# Reading a Nanobody Interface One Mutation at a Time: the SUKH-3 Domain Protein from Streptomyces

The target is a SUKH-3 domain containing protein from Streptomyces: MTSSPHRNKDEKAVSPQLTHEEIETRLRAAGWQPGRDAGAEAAELMRATTAGLAARGCSATPSPAAVAFLREFALLDLERPFGERTEHCVFAARFFSEGDAEAIKELSDDLRQPLFPVAFERIENGVVLIDPLDRFFYTHWSGPYYLGHGKYEVLSSLLTGAHEDAEEFFV

The starting binder is a nanobody, numbered sequentially along the chain shown: QVQLVESGGGLVRTGGSLRLSCAASGSDVDDSLFKWYRQAPGLQREWIATIHSVRVRDYASSVEGRFTGSRENEETVYLYLNNLEPEDTAVYYCEVLSFPDRNYYWGQGTQVTVSS

This is the structural model for those sequences.
């Protein structure tokens, strides 16, 4: 009997975690409502994301998981405290450095899964990625991280800054 | 770099209307996200609206139905304030996120005062 890959180490989630109610409160403060659908704008964003990676020689196609996630959350800007500053996670990743593209390709190879960018963080400069298994990862200069499985886990991670090493998920 | 200038504030009676404008200049404003915030004395800044594109705009529940954002072009956004109430009295700030450089820029704000 196996637990999900993101929980194999001691069954502990990325800590601390927010409840669904706490997450939805923070989402509404950013303009989200139940049933939100960014529609055609999410589709245009996904095309821009693909083009931005292609400009760096990195191919990406949104999986059904990526499409569902971005239809709900595209273009939102989630804030969290970051010392004396405020971190922003913006669900609109369209421009990538060579370093971003290299990190995404390396992580995709290590996971043996395609990855699609769904957000970036302003201060930390990392890119949030989703795979077809609805697992979320984060590329950063200090290494790749795991952010959770499914929308509530990733949102809890992004709102708190919590994360785990991605190496636990390498194949 | 992006520079922002808000304008259009003023004194208005309850039930009145104003149009705020935010003019951005500098490199990389063509691909950006505009946000409106307000701050009443002694309170924290409150997010009001985000102008994603001509067609996609999100609003705080406190102003939904009364405030409407629009984007005239890549450099200029508006916030139409209708049915104003004394509780809407605040300094209103425009903030822009430039996607190419991933930086936020904001102006000095414009005062809106709603009298009873």
């Amino acid at each position: 009997m196996t637990s999900s890959p993101h929980r194999n180490k001691d069954e502990k989630a990325v800590s601390p975690q927010l409840t669904h109610e706490e997450i939805e409160t923070r989402l509404r403060a950013a303009g989200w409502q139940p049933g939100r659908d960014a529609g055609a704008e999410a589709a245009e964003l996904m095309r821009a994301t693909t083009a931005g990676l292609a400009a760096r020689g990195c191919s990406a196609t949104p999986s059904p998981a990526a499409v569902a996630f971005l239809r709900e959350f595209a273009l939102l800007d989630l804030e969290r405290p970051f010392g004396e500053r405020t971190e922003h996670c913006v669900f609109a990743a369209r421009f990538f450095s060579e370093g971003d593209a290299e990190a995404i390709k390396e992580l995709s190879d290590d996971l043996r899964q395609p990855l699609f960018p769904v957000a970036f963080e302003r201060i930390e400069n990392g890119v949030v990625l989703i795979d077809p298994l609805d697992r979320f990862f984060y590329t950063h200069w200090s290494g790749p991280y795991y952010l959770g499985h499914g929308k509530y886990e990733v949102l809890s991670s992004l709102l708190t800054g919590a994360h785990e090493d991605a190496e636990e998920f390498f194949v | 770099q992006v520079q922002l200038v808000e304008s259009g504030g003023g004194l208005v009676r309850t039930g009145g209307s104003l149009r705020l404008s935010c003019a951005a200049s500098g490199s990389d404003v063509d691909d950006s996200l505009f946000k409106w915030y307000r701050q009443a004395p002694g309170l924290q800044r409150e997010w009001i609206a985000t102008i994603h594109s001509v067609r996609v705009r999100d609003y705080a529940s406190s102003v939904e139905g009364r405030f409407t954002g629009s984007r005239e072009n890549e450099e200029t956004v508006y916030l139409y304030l209708n049915n104003l109430e004394p509780e809407d009295t605040a300094v209103y700030y425009c903030e822009v996120l430039s996607f190419p450089d991933r930086n936020y820029y904001w102006g000095q704000g414009t005062q809106v005062t709603v009298s009873s």

Nothing here has been measured in a lab: the structures are predicted, and each effect is called from a structure prediction model's own score for the interface.

## Trial 1: S53K and Y104T

We begin with a double mutant of the starting design: S53K in CDR2 and Y104T in CDR3. In this model, S53K with Y104T appears to leave the binder no better or worse at binding the target, so the starting design remains the running best.

In the starting design, S53 makes only slight contact with the target's E41, while Y104 hydrogen-bonds to D77 and lies against H88 and R122. After the change, K53 forms a salt bridge with the target's E44, and T104 keeps only R122. R57 of the binder also pairs with E41. One reading is that new charge pairing in CDR2 offsets the contacts lost with the tyrosine ring, but the two mutations arrive together, so their separate effects stay unknown.

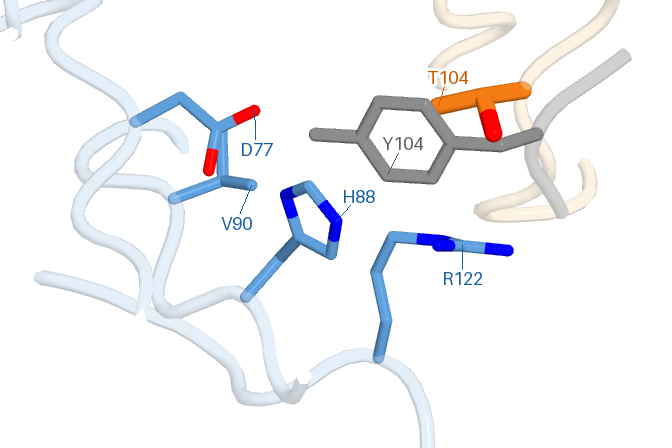
Y104T in close-up, with the old side chain in gray, the new one in orange and the target's D77, H88, V90 and R122 in blue. Here and below, any dashes link polar atoms that lie close in one sampled model; the description keeps to bonds found in a majority of the models.

## Trial 2: N103R

Next comes a single mutation in CDR3, N103R, again on the starting design. In the N103R variant, predicted recognition of the target is much poorer, and the running best stays put.

N103 hydrogen-bonds to the target's R122. It is a small, polar, uncharged residue next to a positively charged one. In the mutant, the model cannot place R103 with any confidence, so no dependable contact replaces the lost hydrogen bond. The likely trouble is charge: arginine brings a second positive group towards R122, and like charges repel.

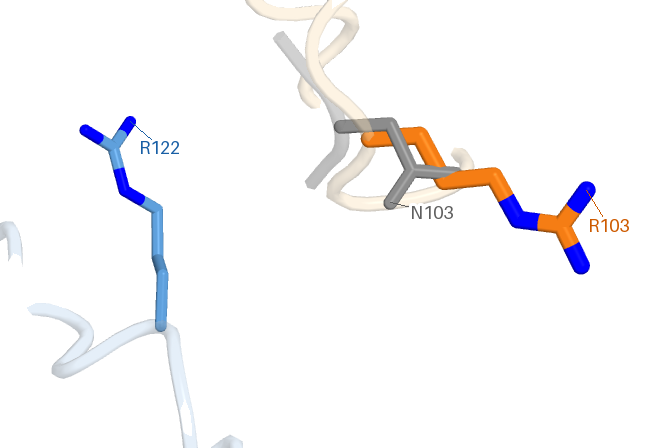
N103R in close-up, drawn with the target's R122.

## Trial 3: H52Y and P100K

This mutant pairs H52Y in CDR2 with P100K in CDR3. As a result of H52Y and P100K, predicted affinity toward the target is gained, and by a large margin. Both mutations are carried forward in the new running best.

H52 rests against the target's L75 and does little else. Y52 keeps L75, adds E41, and hydrogen-bonds to both E44 and R94. At position 100, the contact is with the target's F95 before and after, so the lysine shows no new partner. Nearby, R57 now pairs with E41, while K35 and Y37 let go of E79. Tyrosine offers both a ring and a polar hydroxyl, which plausibly suits a patch that mixes a greasy leucine with charged side chains. Still, the contacts only point towards H52Y; no variant tests it without P100K.

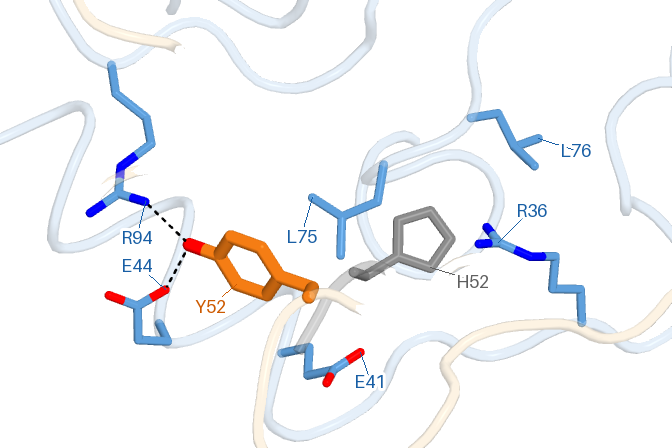
H52Y in close-up, drawn with target residues including E41, E44, L75 and R94.

## Trial 4: D58G

Now a single mutation in CDR2 of the new running best: D58G. Bearing the D58G substitution, the binder is predicted to bind the target much less strongly, and the mutation is dropped.

D58 sits against the target's G31 and forms a salt bridge with R36. G58 reaches nothing on the target reliably. Some neighbours pick up contacts, with Y37 hydrogen-bonding to E79 and Y104 touching V90, but S53 loses its hydrogen bond to E41. The simplest inference is that glycine, having no side chain, leaves a gap where the binder used to meet the target.

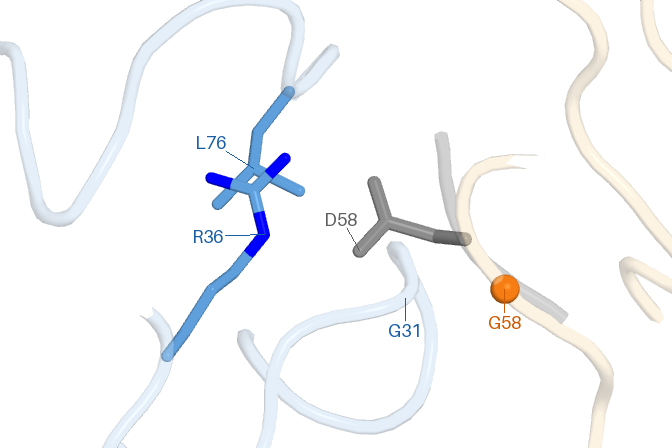
D58G in close-up, drawn with the target's G31, R36 and L76.

## Trial 5: R57E

We stay in CDR2 for R57E, which reverses the charge at its position. In this model, R57E appears to leave the binder far worse at binding the target, and the running best is unchanged.

R57 lies between opposites. It pairs with the target's E41, lies against L75, and has the like-charged R36 close by. The glutamate turns this round: E57 now pairs with R36 but sits near E41, another acid. It even touches A38, E41 and L75, so contact itself is not missing. The probable cost is the lost attraction to E41, replaced by repulsion, which the new pairing with R36 does not appear to repay.

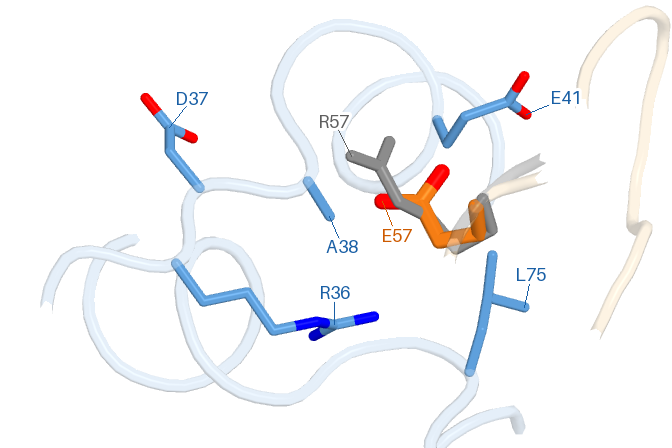
R57E in close-up, drawn with the target's R36, D37, A38, E41 and L75.

## Trial 6: D31Q and D58S

This mutant removes two negative charges: D31Q in CDR1 and D58S in CDR2. In the D31Q and D58S variant, predicted recognition of the target is intact, about level with the running best, which is kept.

D31 forms a salt bridge with the target's R94 and rests on F95. Q31 holds on to both neighbours, with a hydrogen bond to R94 in place of the salt bridge. S58 gives up the salt bridge with R36 but still touches G31. Around them, R57 loses its pairing with E41, and R55 takes that pairing over. The preserved contacts and this handover may explain the level result, though the pair cannot tell us whether either mutation is neutral by itself.

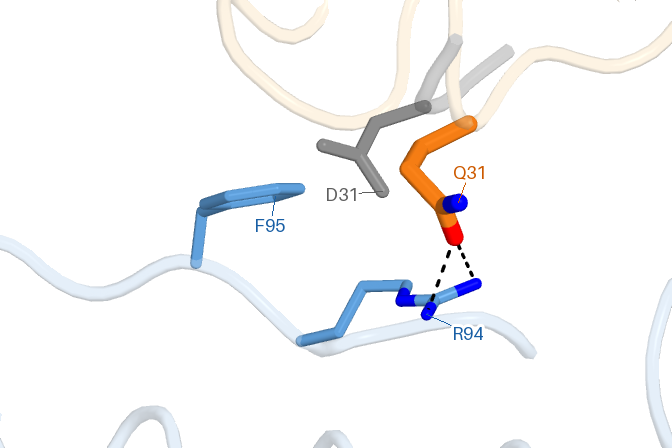
D31Q in close-up, drawn with the target's R94 and F95.

## Trial 7: S53Y and F99Y

Here two tyrosines go in together: S53Y in CDR2 and F99Y in CDR3. As a result of S53Y and F99Y, predicted affinity toward the target is lost, and heavily. The running best stands.

S53 hydrogen-bonds to the target's E41; Y53 moves that attention to E44, with a hydrogen bond and side-chain contact. F99 lies across A92, R94 and F95, whereas Y99 keeps only F95. The losses spread: D31 leaves F95, Y52 drops its hydrogen bond to R94, and L97 leaves V90. A plausible reason is this shrinking contact around F95 and its neighbours, but which tyrosine sets it off is not resolved.

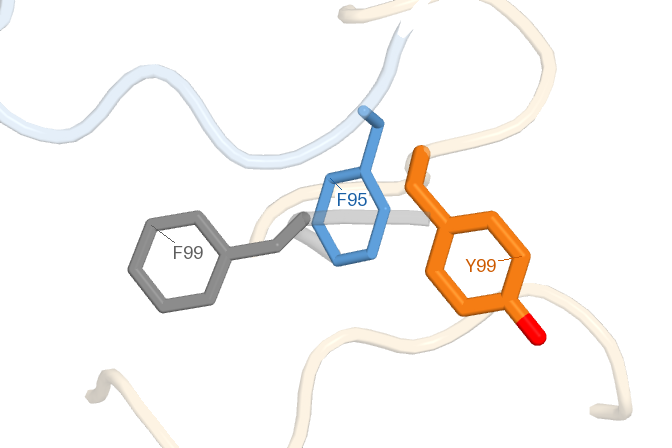
F99Y in close-up, with the old binder laid onto the new pose and the target's F95 drawn.

## Trial 8: D58F

Back to position 58 in CDR2, this time with D58F alone. Bearing the D58F substitution, the binder is predicted to bind the target more strongly. It is a plain gain, and F58 joins the running best.

The aspartate's salt bridge with the target's R36 disappears, along with its contact with G31. In exchange, the phenylalanine ring spreads over R36, A38, E41 and L75. L33 now also meets L75, and R57 hydrogen-bonds to the backbone of D37. S53 does lose its hydrogen bond to E41. The inference is that a large aromatic surface is worth more here than one charge pair.

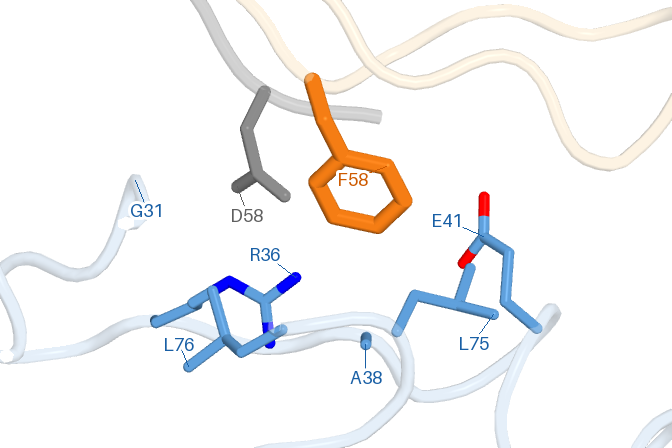
D58F in close-up, drawn with target residues including G31, R36, A38, E41 and L75.

## Trial 9: R57M and F99W

This mutant combines R57M in CDR2 with F99W in CDR3. In this model, R57M with F99W appears to leave the binder worse at binding the target, so neither mutation is kept.

R57 in the running best pairs with the target's E41 and hydrogen-bonds to the backbone of D37. M57 has no lasting partner on the target. W99, by contrast, covers the same A92, R94 and F120 as the phenylalanine did. Next door, F58 loses R36 and A38, and L33 leaves L75. Uncharged methionine cannot pair with E41, which may account for the drop. The contacts lean towards R57M as the problem, but F99W is not cleared.

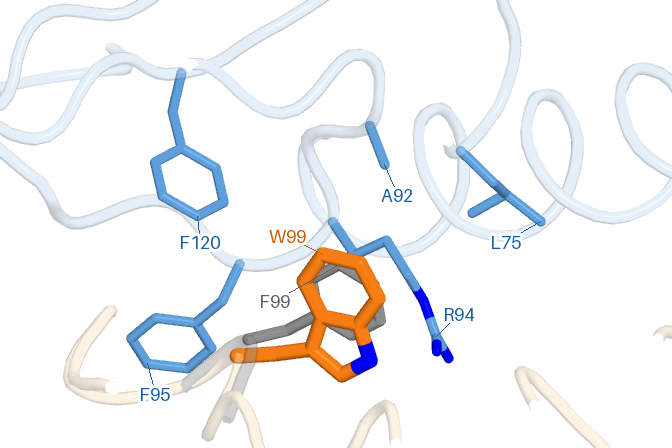
F99W in close-up, drawn with the target's L75, A92, R94, F95 and F120.

## Trial 10: F58L and R102N

Now F58L in CDR2 travels with R102N in CDR3. In the F58L and R102N variant, predicted recognition of the target is poorer, and the running best is retained.

F58 covers R36, A38, E41 and L75 on the target; L58 touches only G31. R102 is a busy residue: it pairs with D100, hydrogen-bonds to N125 and to the backbone of F95, and lies on F120. N102 keeps just F95 and F120. The whole pose also shifts, and R45 loses its salt bridge with E79. Both replacements are smaller, and asparagine has no charge to offer D100, so either could contribute. The shift makes it harder still to divide the blame.

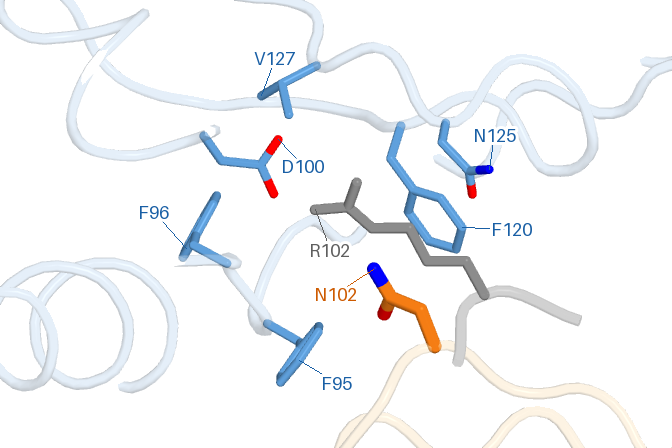
R102N in close-up, drawn with target residues including F95, D100, F120 and N125.

## Trial 11: L97F

A single CDR3 mutation follows: L97F. As a result of L97F, predicted affinity toward the target is neither gained nor lost, to any clear degree. The leucine stays in the running best.

L97 sits on the target's V90 and F120, and F97 sits on the same two residues. The one change elsewhere is that K35 gains a hydrogen bond to the backbone of L75. Swapping one hydrophobic side chain for another probably preserves what this greasy spot needs, and the larger ring brings no extra partner.

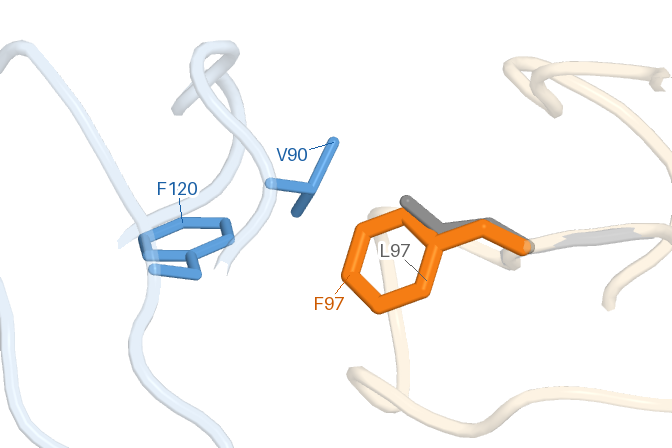
L97F in close-up, drawn with the target's V90 and F120.

## Trial 12: F58W and Y104P

This mutant carries F58W in CDR2 and Y104P in CDR3. Bearing the F58W and Y104P substitutions, the binder is predicted to bind the target much less strongly, and the running best is kept.

W58 is still aromatic, but it meets different residues: it touches G31, L75 and L76 and hydrogen-bonds to the backbone of A30, leaving R36, A38 and E41. P104 keeps R122 and loses D77 and H88. The pose shifts too, and R57 drops its hydrogen bond to the backbone of D37. Proline lacks the tyrosine's ring and hydroxyl, a likely part of the loss, but the tryptophan may matter as much.

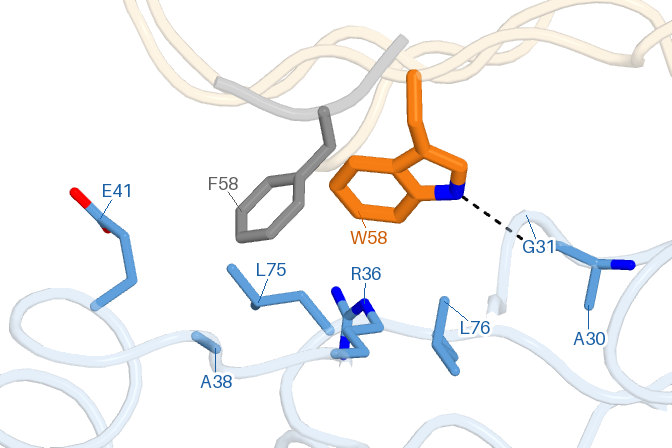
F58W in close-up, drawn with target residues including A30, G31, R36, E41 and L75.

## Trial 13: D101S and Y104F

Two neighbouring CDR3 positions change here: D101S and Y104F. In this model, D101S with Y104F appears to leave the binder better at binding the target. The gain is plain, and both mutations enter the running best.

Position 101 has no reliable partner on the target before or after. Y104 hydrogen-bonds to D77 and lies on D77, H88 and R122. F104 gives up the hydrogen bond, keeps those three neighbours and adds V90. K35 exchanges its salt bridge with D77 for a hydrogen bond to the backbone of L75. The less polar ring may suit the contact with V90, but the loss of a negative charge at 101 could also help, and the two are not separated.

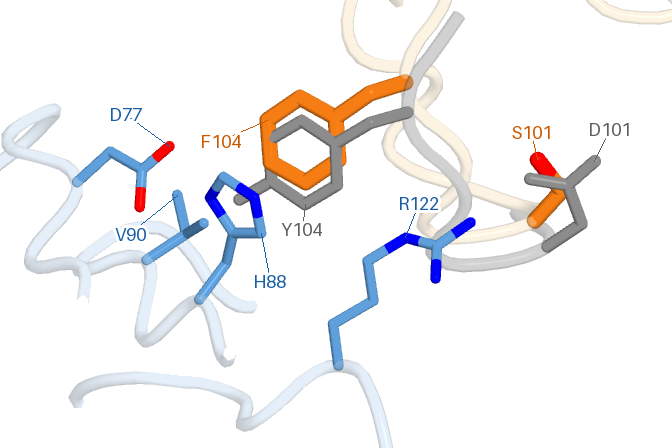
Y104F and D101S in close-up, drawn with the target's D77, H88, V90 and R122.

## Trial 14: V56L

Next is a small change in CDR2, V56L. In the V56L variant, predicted recognition of the target is poorer, and valine stays.

This one is a puzzle. V56 has no dependable contact in the running best, whereas L56 reaches the target's E41 and L75. K35 also gains salt bridges with D77 and E79, and Y37 hydrogen-bonds to E79. Against that, L33 leaves L75, K35 loses its hydrogen bond to the L75 backbone, and Y52 loses its hydrogen bond to E44. The contacts do not clearly explain the result; new contacts are simply no guarantee of a better predicted interface.

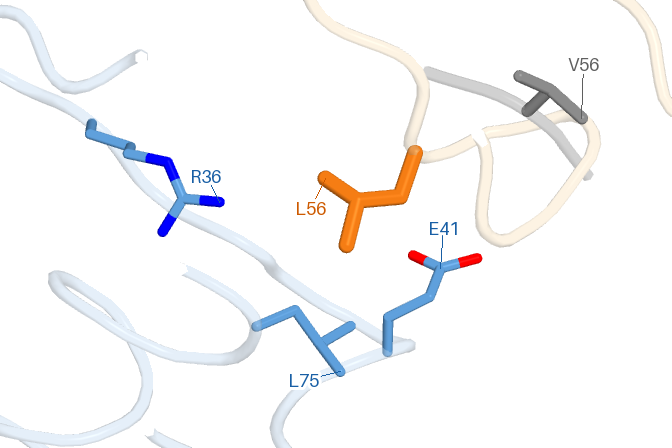
V56L in close-up, drawn with the target's R36, E41 and L75.

## Trial 15: R102Q and N103Q

Two adjacent CDR3 residues both become glutamine: R102Q and N103Q. As a result of R102Q and N103Q, predicted affinity toward the target is lost, a plain step down from the running best, which remains.

R102 pairs with the target's D100, hydrogen-bonds to the backbone of F95, lies on F120, and uses its own backbone to hydrogen-bond to R122. Q102 retains only F120. Q103, meanwhile, keeps the hydrogen bond to R122 that N103 makes. Glutamine is polar but uncharged, so losing the charge opposite D100 is a reasonable suspect. Even so, the double mutant does not clear N103Q.

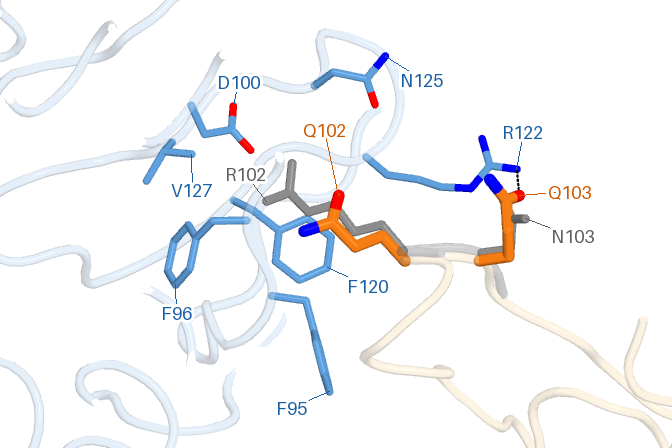
R102Q and N103Q in close-up, drawn with target residues including F95, D100, F120 and R122.

## Trial 16: R57I

Position 57 in CDR2 returns alone, as R57I. Bearing the R57I substitution, the binder is predicted to bind the target much less strongly, and arginine is kept.

R57 pairs with and lies against the target's E41, and hydrogen-bonds to the backbone of D37. I57 meets nothing on the target dependably. Y52 also pulls away from E41, and L33 from L75, while K35 gains a salt bridge with D77 and V56 touches E41. Isoleucine has neither charge nor polar groups in its side chain, so it can replace neither the salt bridge nor the hydrogen bond, and that probably explains much of the loss.

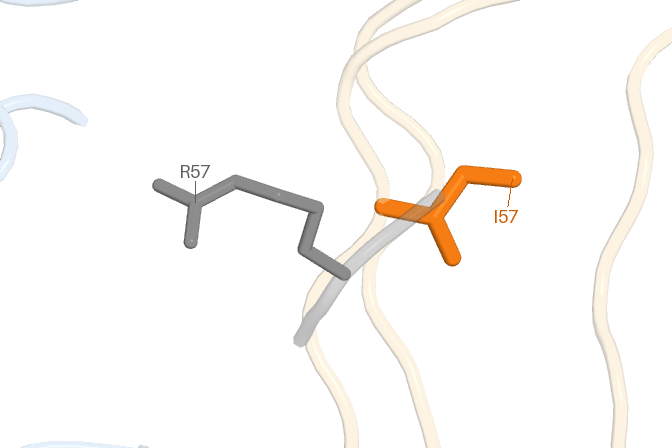
R57I in close-up, with the old binder laid onto the new pose and no target residue close enough to be drawn.

## Trial 17: R102Y

Position 102 in CDR3 is now changed on its own: R102Y. In this model, R102Y appears to leave the binder far worse at binding the target, so the running best holds.

The comparison is useful because so much survives. Y102 still hydrogen-bonds to the backbone of the target's F95, still lies on F120, and its backbone still hydrogen-bonds to R122. What goes is the salt bridge with D100, and, elsewhere, Y52's contact with E41. Tyrosine carries no positive charge, so the lost pairing with D100 is the likeliest reason.

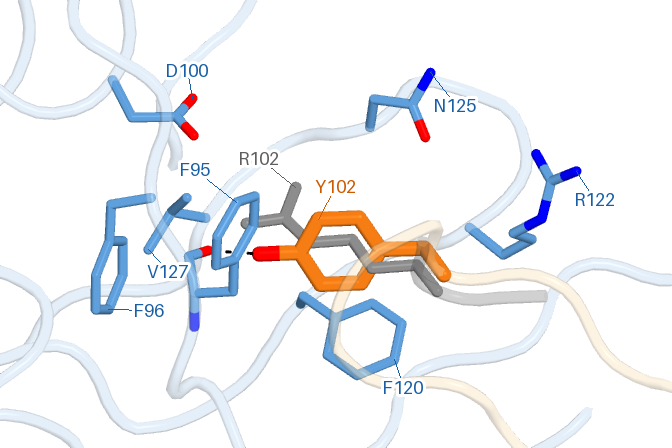
R102Y in close-up, drawn with target residues including F95, D100, F120 and R122.

## Trial 18: V56L and N103T

This mutant joins V56L in CDR2 to N103T in CDR3. In the V56L and N103T variant, predicted recognition of the target is poorer, and neither mutation is adopted.

L56 again reaches the target's E41 and L75, and the changes elsewhere match those seen with V56L alone. T103 loses the hydrogen bond to R122 and only grazes it. Since V56L alone is already predicted to be worse, this mutant does not show how much N103T adds. The shorter threonine may serve R122 less well, but that remains a guess.

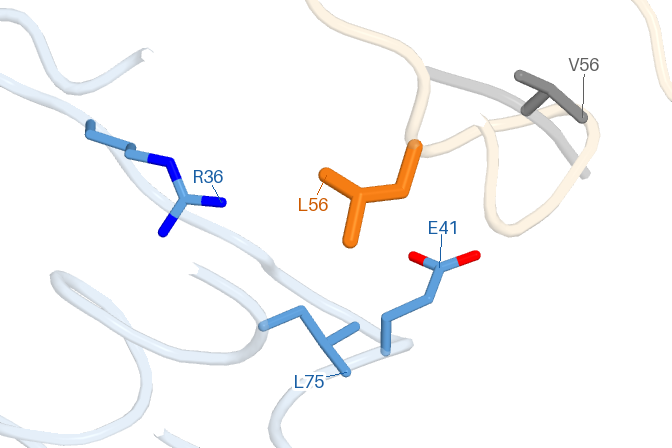
V56L in close-up, drawn with the target's R36, E41 and L75.

## What This Target Wants from a Binder

The overall best is the mutant from trial 13, which carries H52Y, P100K, D58F, D101S and Y104F and is predicted to be far better than the starting design: QVQLVESGGGLVRTGGSLRLSCAASGSDVDDSLFKWYRQAPGLQREWIATIYSVRVRFYASSVEGRFTGSRENEETVYLYLNNLEPEDTAVYYCEVLSFKSRNFYWGQGTQVTVSS

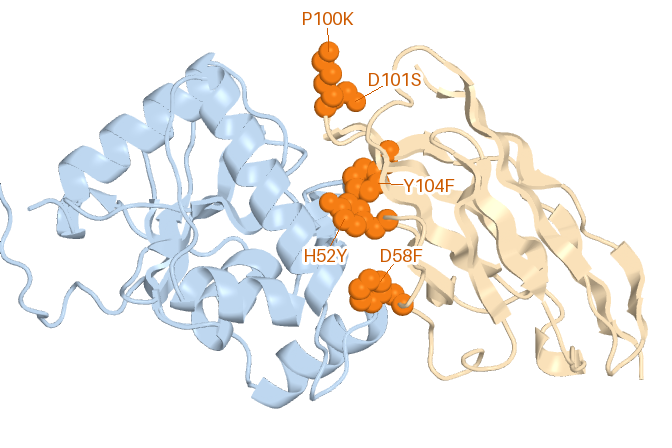
The whole complex, with the target in pale blue, the binder in pale orange and the side chains that differ from the start as orange spheres.

The predictions favor a CDR2 that combines aromatic surface with one well-placed positive charge. Position 57 wants arginine, facing the target's E41: glutamate and isoleucine each cost a great deal alone. Position 58 favors phenylalanine, spread over R36, A38, E41 and L75. Glycine is poor there, and leucine and tryptophan appear only in losing pairs. Tyrosine at 52 looks well suited to E41, E44, L75 and R94, though its gain came together with P100K.

In CDR3, position 102 wants arginine for the target's D100; tyrosine alone fails badly, and asparagine and glutamine sit in weaker double mutants. Position 103 suits asparagine beside R122, and a positive charge there is best avoided. Position 97 needs a hydrophobic side chain, with leucine and phenylalanine about equal. Phenylalanine at 104 looks favorable against D77, H88, V90 and R122, but shares its credit with D101S. Phenylalanine at 99 is a sensible default, since its replacements were tried only in losing pairs.

Finally, leave valine at 56: leucine makes more contact there, yet the prediction gets worse. Across this interface, the predictions reward charge matched to its opposite and aromatic surface in the right place, not contact for its own sake.